User: Which surface of the target does this nanobody cover? The target is the quinol monooxygenase YgiN from Saccharothrix.

Target sequence: MSILVRVEVTVPEAQLDEFRELAEKLTTAIEDEPGTIRYRWFTGKDPSMFVLIEEFVDEDAALDHNRNCGALLEKIATVSTVTRNDVYGTLSDDIKRELESKQGKFTFAPLFD

Starting nanobody: DVQLVESGGGLVQPGGSLRLSCAASESIFVGKNLAWYRQGPGEQRELVAVISARGNPYYADSVKGRFTISRDNAKNMVYLLMSNLRPEDTAVYYCNRLDGGPWGQGTQVTVSS

Here is the predicted structure of the unmutated complex.
Amino acid sequence: MSILVRVEVTVPEAQLDEFRELAEKLTTAIEDEPGTIRYRWFTGKDPSMFVLIEEFVDEDAALDHNRNCGALLEKIATVSTVTRNDVYGTLSDDIKRELESKQGKFTFAPLFD
Amino acid sequence: DVQLVESGGGLVQPGGSLRLSCAASESIFVGKNLAWYRQGPGEQRELVAVISARGNPYYADSVKGRFTISRDNAKNMVYLLMSNLRPEDTAVYYCNRLDGGPWGQGTQVTVSS
């Protein structure tokens, strides 16, 4: 079953240009990732808020993304704040516990199969 | 307007080999993760293998070590080399983008003695 992720971030005005540049670099970097189905950034009326929608073929693909993009993910974290991270799908107990131990991170299992 | 054409299927004995081909339009192929799927009788379509835009492969556990996915970017072609075929590999095989798109007719693979 695929893993769907919604990440909500806020970005200070002074850091918007660098954030956009790093988000673009992330979007290019996932072209190396065979397990990444979808990776798209969205904005709304609040110019400081952005949403990333990710989809991975499975949990291992999501972990591979974190490894492949580790340096870029560290850099973008210096110019943005994650305000919510929702993860949907079937997760191993270890990963589920790790995510749920963190503030603003929520896991959701499939209602139907 | 035909955008995907699968070919190369057939009847083969257990332990045999087949090479499937997928001709894709440029709009489907370029810069995309491309995948082979299969659907057995009465089953849902399942992911078999993916090749990233840059040539990195991923395989479902059921075919790992027996199947090889590859791509030819100059010809907009994707291939699936299937070795050591088993009766449970019997299915209609489809190629598509990993992120979805219209389906071709598929190519039937039947593994039977």

Model: It covers an acidic helix end at target Glu31 and Asp32, the stretch through Pro34 to Ile37, and neighbouring Val57 and Asp58. Numbering runs sequentially along each chain, without an antibody scheme. All structures and binding effects here are computed, not measured.

User: Binder Asp99, in CDR3, only grazes target Ile37 and Arg38. If we mutate aspartate 99 to threonine, does binding suffer?

Model: Yes, predicted binding suffers. Threonine grazes the same residues, so contacts don't explain the loss, though a negative charge near target Arg38 may be useful. The starting design remains the incumbent, the best so far and the base for new mutations.

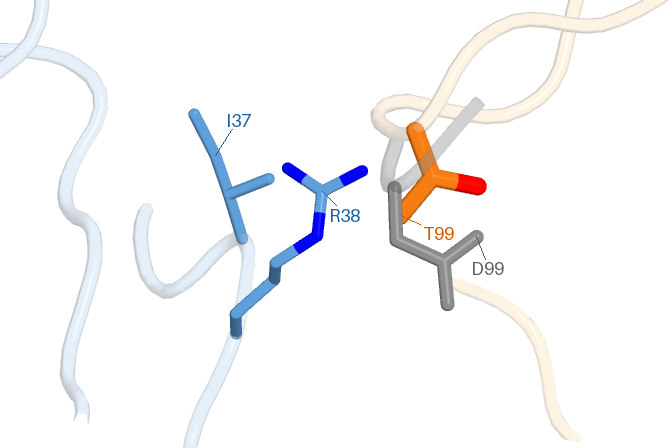
Aspartate 99 to threonine, with the old side chain gray, the new one orange, and target Ile37 and Arg38 blue. In every panel, a dashed line is a polar contact in that particular model; only those that persist from model to model count as bonds in the text.

User: In CDR2, binder Val50 rests on target Pro34, and binder Ala53 brushes target Glu31. Explain what valine 50 to tyrosine with alanine 53 to leucine does to binding.

Model: The pair greatly impairs predicted binding, leaving no reliable bound structure. Tyrosine may be too large to fit against the target loop, but neither mutation is isolated.

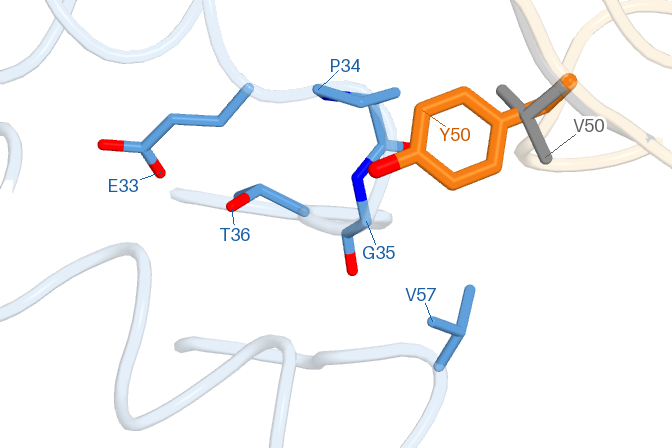
Valine 50 to tyrosine, overlaid on the earlier pose beside target Pro34, Gly35 and Val57.

User: Binder Leu98 sits against target Ile37 and Val57. With leucine 98 to arginine plus alanine 53 to leucine, is the binder stronger or weaker?

Model: Much weaker, in the prediction, and its placement is uncertain. A charge on that hydrophobic patch is plausibly costly, although Leu53 could also contribute.

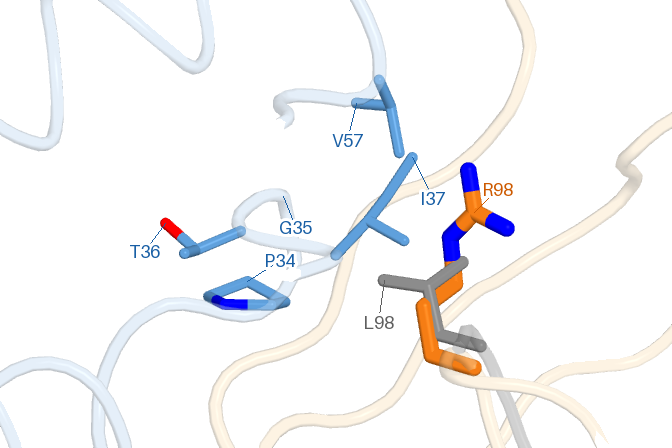
Leucine 98 to arginine, overlaid on the earlier pose near target Ile37 and Val57.

User: Binder Pro57 lightly touches target Pro34. If we combine proline 57 to lysine with aspartate 99 to asparagine, near target Arg38, does binding suffer?

Model: Yes, modelled binding suffers badly, and no dependable complex emerges. Losing either proline's rigidity or aspartate's charge might be responsible.

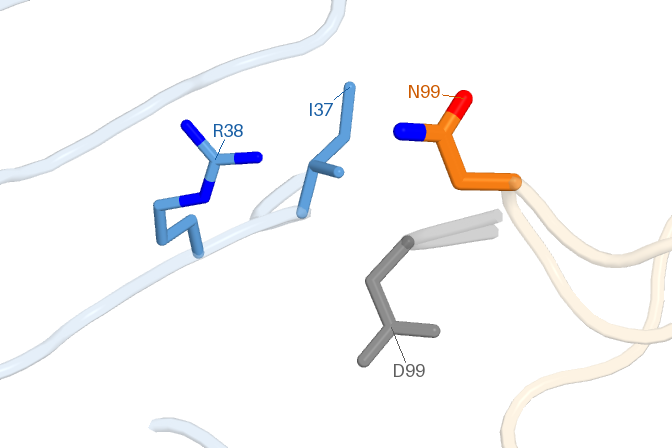
Aspartate 99 to asparagine, beside target Ile37 and Arg38.

User: Binder Asn56 hydrogen-bonds to the backbone of target Asp32 and leans on Pro34. Explain the effect of asparagine 56 to glutamate with proline 57 to isoleucine.

Model: Together they severely impair computed binding, and the new contacts cannot be assigned. Glutamate may be repelled by this acidic surface, but its effect is entangled with the loss of proline.

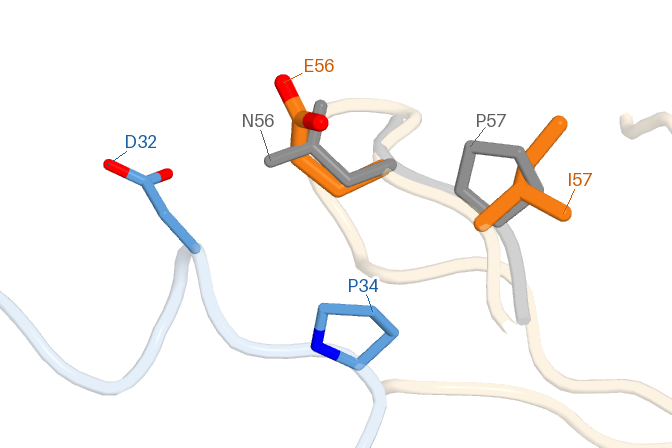
Asparagine 56 to glutamate and proline 57 to isoleucine, with target Asp32 and Pro34.

User: Take valine 50 to histidine, over target Pro34, and leucine 98 to phenylalanine, over target Ile37 and Val57. Would you call that design stronger or weaker?

Model: Far weaker, by prediction, with no convincing fit to the target. Either ring could crowd a place where a smaller aliphatic side chain fits.

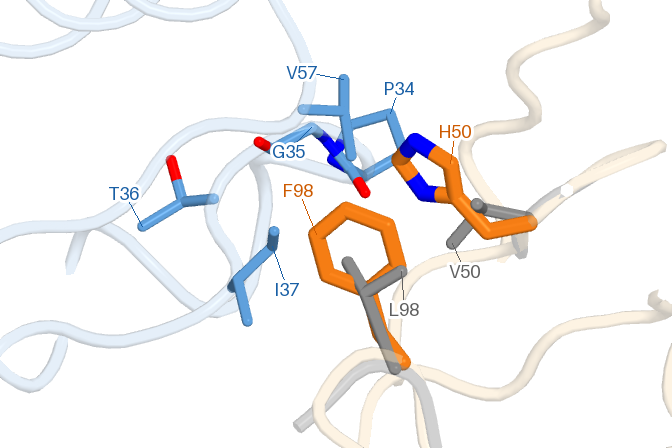
Leucine 98 to phenylalanine and valine 50 to histidine, overlaid on the earlier pose by target Pro34, Ile37 and Val57.

User: Binder Asn33, in CDR1, hydrogen-bonds to the backbone of target Glu33 and Thr36. Does binding suffer with asparagine 33 to isoleucine and valine 50 to lysine?

Model: Yes, a large loss is predicted, and the binding orientation is unresolved. Isoleucine's side chain cannot form those bonds, and lysine may be too long beside target Pro34; either could matter.

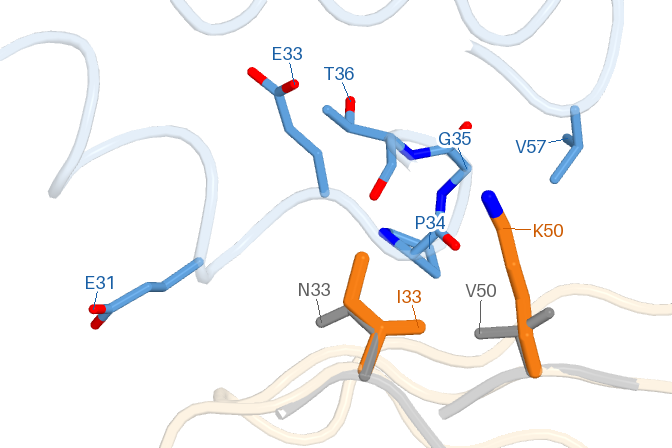
Asparagine 33 to isoleucine and valine 50 to lysine, overlaid on the earlier pose near target Glu33, Pro34 and Thr36.

User: Binder Arg54 forms salt bridges with target Glu31 and Asp32. Explain what arginine 54 to serine does.

Model: It leaves predicted binding about unchanged. Serine hydrogen-bonds to the backbone of target Glu31 and to Asp32, which it also lies against, apparently making up for the salt bridges. The starting design stays the incumbent.

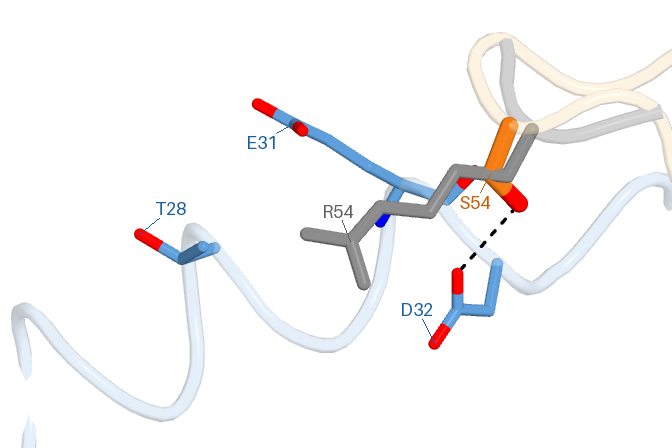
Arginine 54 to serine, with target Thr28, Glu31 and Asp32.

User: Consider alanine 53 to arginine and aspartate 99 to methionine, where the old residues skim target Glu31 and target Ile37 and Arg38, respectively. Stronger or weaker?

Model: Much weaker, as modelled, with no trustworthy interface to inspect. Adding positive charge toward an acidic target seems insufficient, though the two effects cannot be separated.

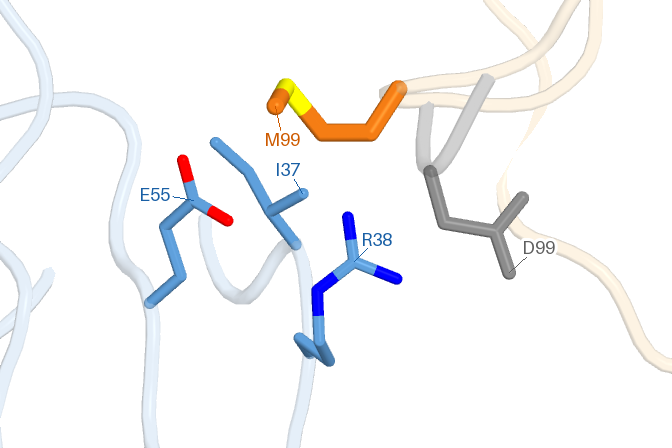
Aspartate 99 to methionine, overlaid on the earlier pose by target Ile37, Arg38 and Glu55.

User: If we pair valine 50 to serine with arginine 54 to serine, changing the residues against target Pro34 and target Glu31 and Asp32, does binding suffer?

Model: No, predicted binding actually improves. Binder Ser50 hydrogen-bonds to the backbone of target Pro34, while binder Ser54 again bonds to target Glu31 and Asp32. Binder Ser52 and Leu98 gain contact with target Glu33 and Gly35, respectively. Since Ser54 alone is neutral, Ser50 probably makes the difference here, perhaps letting the loop settle closer. This design becomes the incumbent.

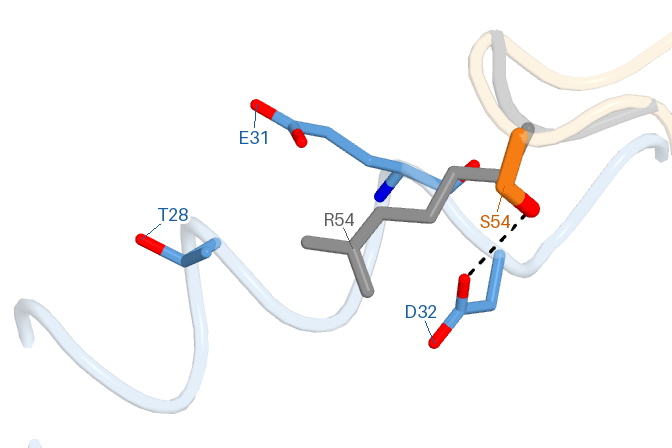
Arginine 54 to serine in the paired design, with target Thr28, Glu31 and Asp32.

User: Binder Ile51 has only marginal contact with target Pro34. Explain what isoleucine 51 to aspartate does.

Model: It impairs computed binding. Aspartate finds no lasting target contact, and binder Tyr58 loses its packing against target Val57. This isoleucine usually faces a nanobody's core, so a charge may unsettle CDR2.

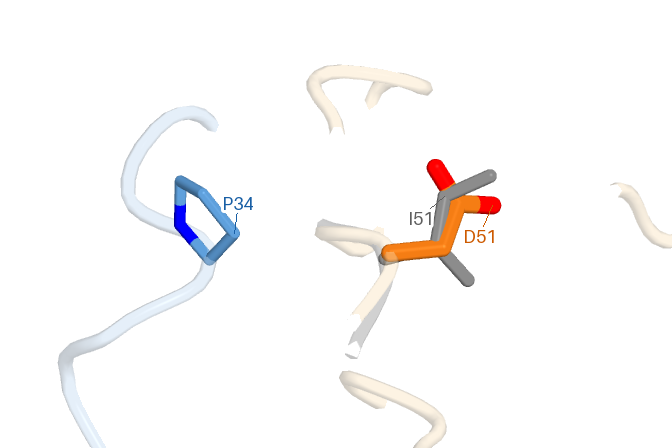
Isoleucine 51 to aspartate, near target Pro34.

User: Binder Leu98 now nestles against target Gly35, Ile37 and Val57. Does leucine 98 to tyrosine give a stronger or weaker binder?

Model: A far weaker one is predicted, without a well-defined docking position. The patch probably accommodates leucine but not a longer ring with a polar tip, consistent with the designs containing Arg98 or Phe98.

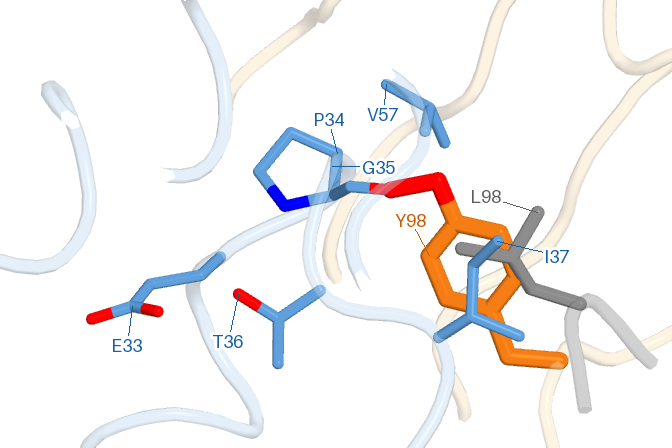
Leucine 98 to tyrosine, with target Gly35, Ile37 and Val57.

User: In the incumbent, binder Ala53 rests on target Glu31, and their backbones share a hydrogen bond. If we mutate alanine 53 to proline, does binding suffer?

Model: No, it is actually expected to improve. Proline lies against target Asp32, which gains hydrogen bonds from binder Ser52, Asn56 and the Ser54 backbone. Bonds to the backbone of target Glu31 disappear, as does binder Ser52's contact with target Glu33. Proline may stiffen CDR2 in a shape that cups the aspartate. This is the new incumbent, retaining both serine mutations.

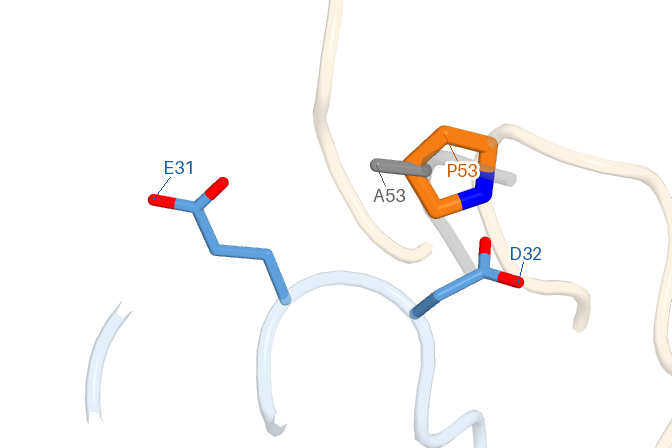
Alanine 53 to proline, with target Glu31 and Asp32.

User: Binder Ser54 now bonds to target Asp32 through both backbone and hydroxyl. Explain what reverting serine 54 to arginine does.

Model: It impairs predicted binding. Arginine keeps the backbone bond and touches target Asp32, but the hydroxyl bond goes, along with binder Pro53's packing. Though comparable in the starting design, serine seems to suit the proline-containing loop better than arginine.

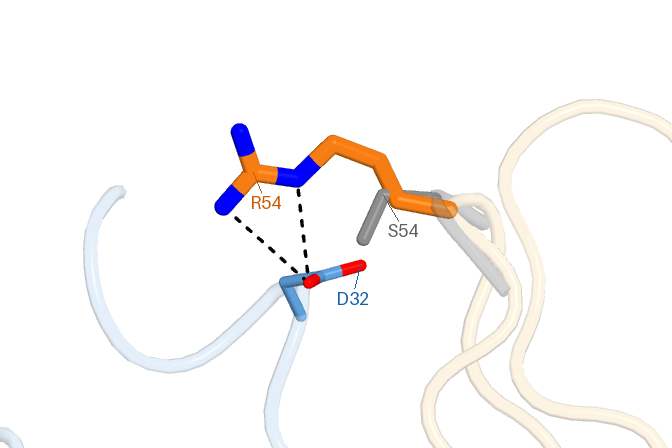
Serine 54 to arginine, beside target Asp32.

User: Binder Ser52 sits against target Asp32 and Pro34, hydrogen-bonding to the former. Is the binder stronger or weaker with serine 52 to arginine?

Model: Much weaker, according to the prediction, which cannot place it securely. Despite the complementary charge, there is probably no room for arginine.

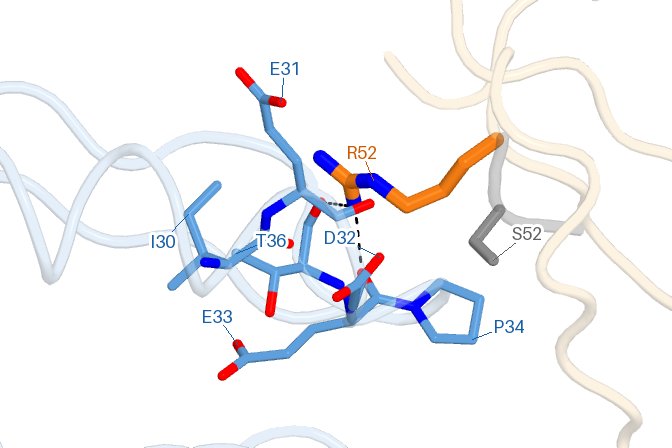
Serine 52 to arginine, with target Asp32, Glu33 and Pro34.

User: Back at the binder serine whose backbone and hydroxyl both hold target Asp32, does binding suffer with serine 54 to proline?

Model: Yes, modelled binding drops sharply. Proline touches target Asp32 but has neither an amide hydrogen nor a hydroxyl to donate. Binder Ser52 loses its bond to that aspartate, Pro53 loses its packing, and Asn56 shifts to the aspartate's backbone, suggesting that these contacts depend on one another.

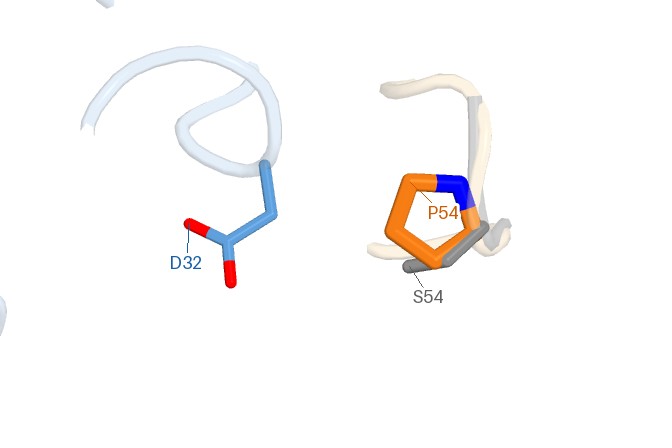
Serine 54 to proline, beside target Asp32.

User: Binder Asp99 now lies against target Ile37, and its backbone bonds to target Arg38. Explain what aspartate 99 to arginine does.

Model: It greatly impairs predicted binding. Arginine still touches target Ile37 and reaches Ile30, bonding to its backbone, but the Arg38 bond is gone. Binder Asn33 trades a backbone bond with target Thr36 for one with Glu31, binder Asn56 loses its bond to target Asp32, and binder Leu98 leaves target Val57. Repulsion from target Arg38 may be shifting the interface.

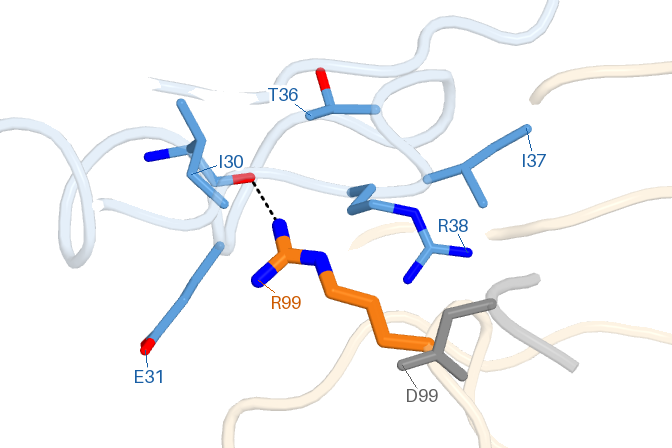
Aspartate 99 to arginine, with target Ile30, Ile37 and Arg38.

User: Take serine 54 to isoleucine, at the bonds to target Asp32, with proline 57 to glycine, at the fringe of target Pro34. Stronger or weaker?

Model: Weaker, as computed. Glycine still only brushes target Pro34, while isoleucine meets target Asp32 without hydrogen bonding. Binder Ser52, Pro53 and Asn56 change contacts just as they do with Pro54. That points toward the lost serine, although glycine's flexibility may contribute.

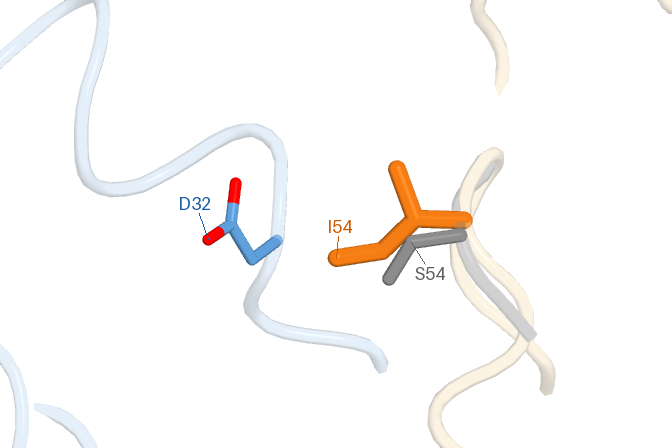
Serine 54 to isoleucine, beside target Asp32.

User: Which design is best overall?

Model: The one carrying valine 50 to serine, alanine 53 to proline and arginine 54 to serine. It is predicted to bind far better than the start, with a confidently modelled interface.

Final sequence: DVQLVESGGGLVQPGGSLRLSCAASESIFVGKNLAWYRQGPGEQRELVASISPSGNPYYADSVKGRFTISRDNAKNMVYLLMSNLRPEDTAVYYCNRLDGGPWGQGTQVTVSS

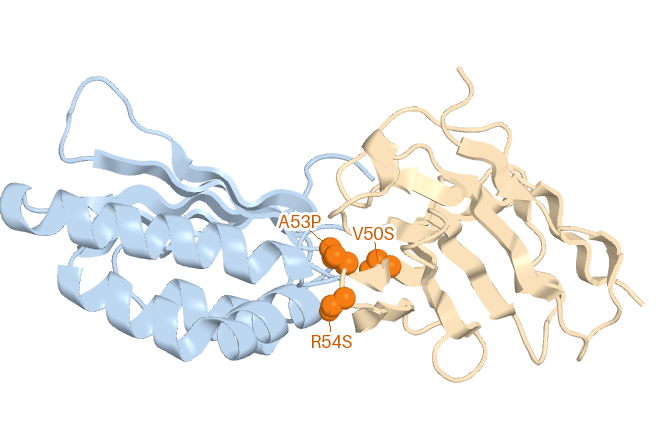
The whole final complex, with the target pale blue, the binder pale orange and side chains that differ from the start as orange spheres.

User: What does this target want from a binder?

Model: The predictions favor small hydrogen-bond donors over added positive charge. Binder Ser52, Ser54 and Asn56 surround target Asp32, with binder Pro53 probably shaping the loop, while binder Ser50 and Asn33 bond to the backbone of the target's Pro34 loop.

Hydrophobic packing completes the modelled interface. Binder Leu98 covers target Gly35, Ile37 and Val57. Binder Leu47 and Tyr58, neither varied here, also meet target Val57, and the tyrosine bonds to target Asp58 and the backbone of Ala61. Beside target Arg38, aspartate is the best residue tried at binder position 99.

In the binder, the predictions argue against arginine at 52 or 99, tyrosine at 98, aspartate in place of Ile51, and replacing Ser54 once Pro53 is present. Bulky residues at 50 or 53 also look unfavorable, though that evidence comes only from paired mutations.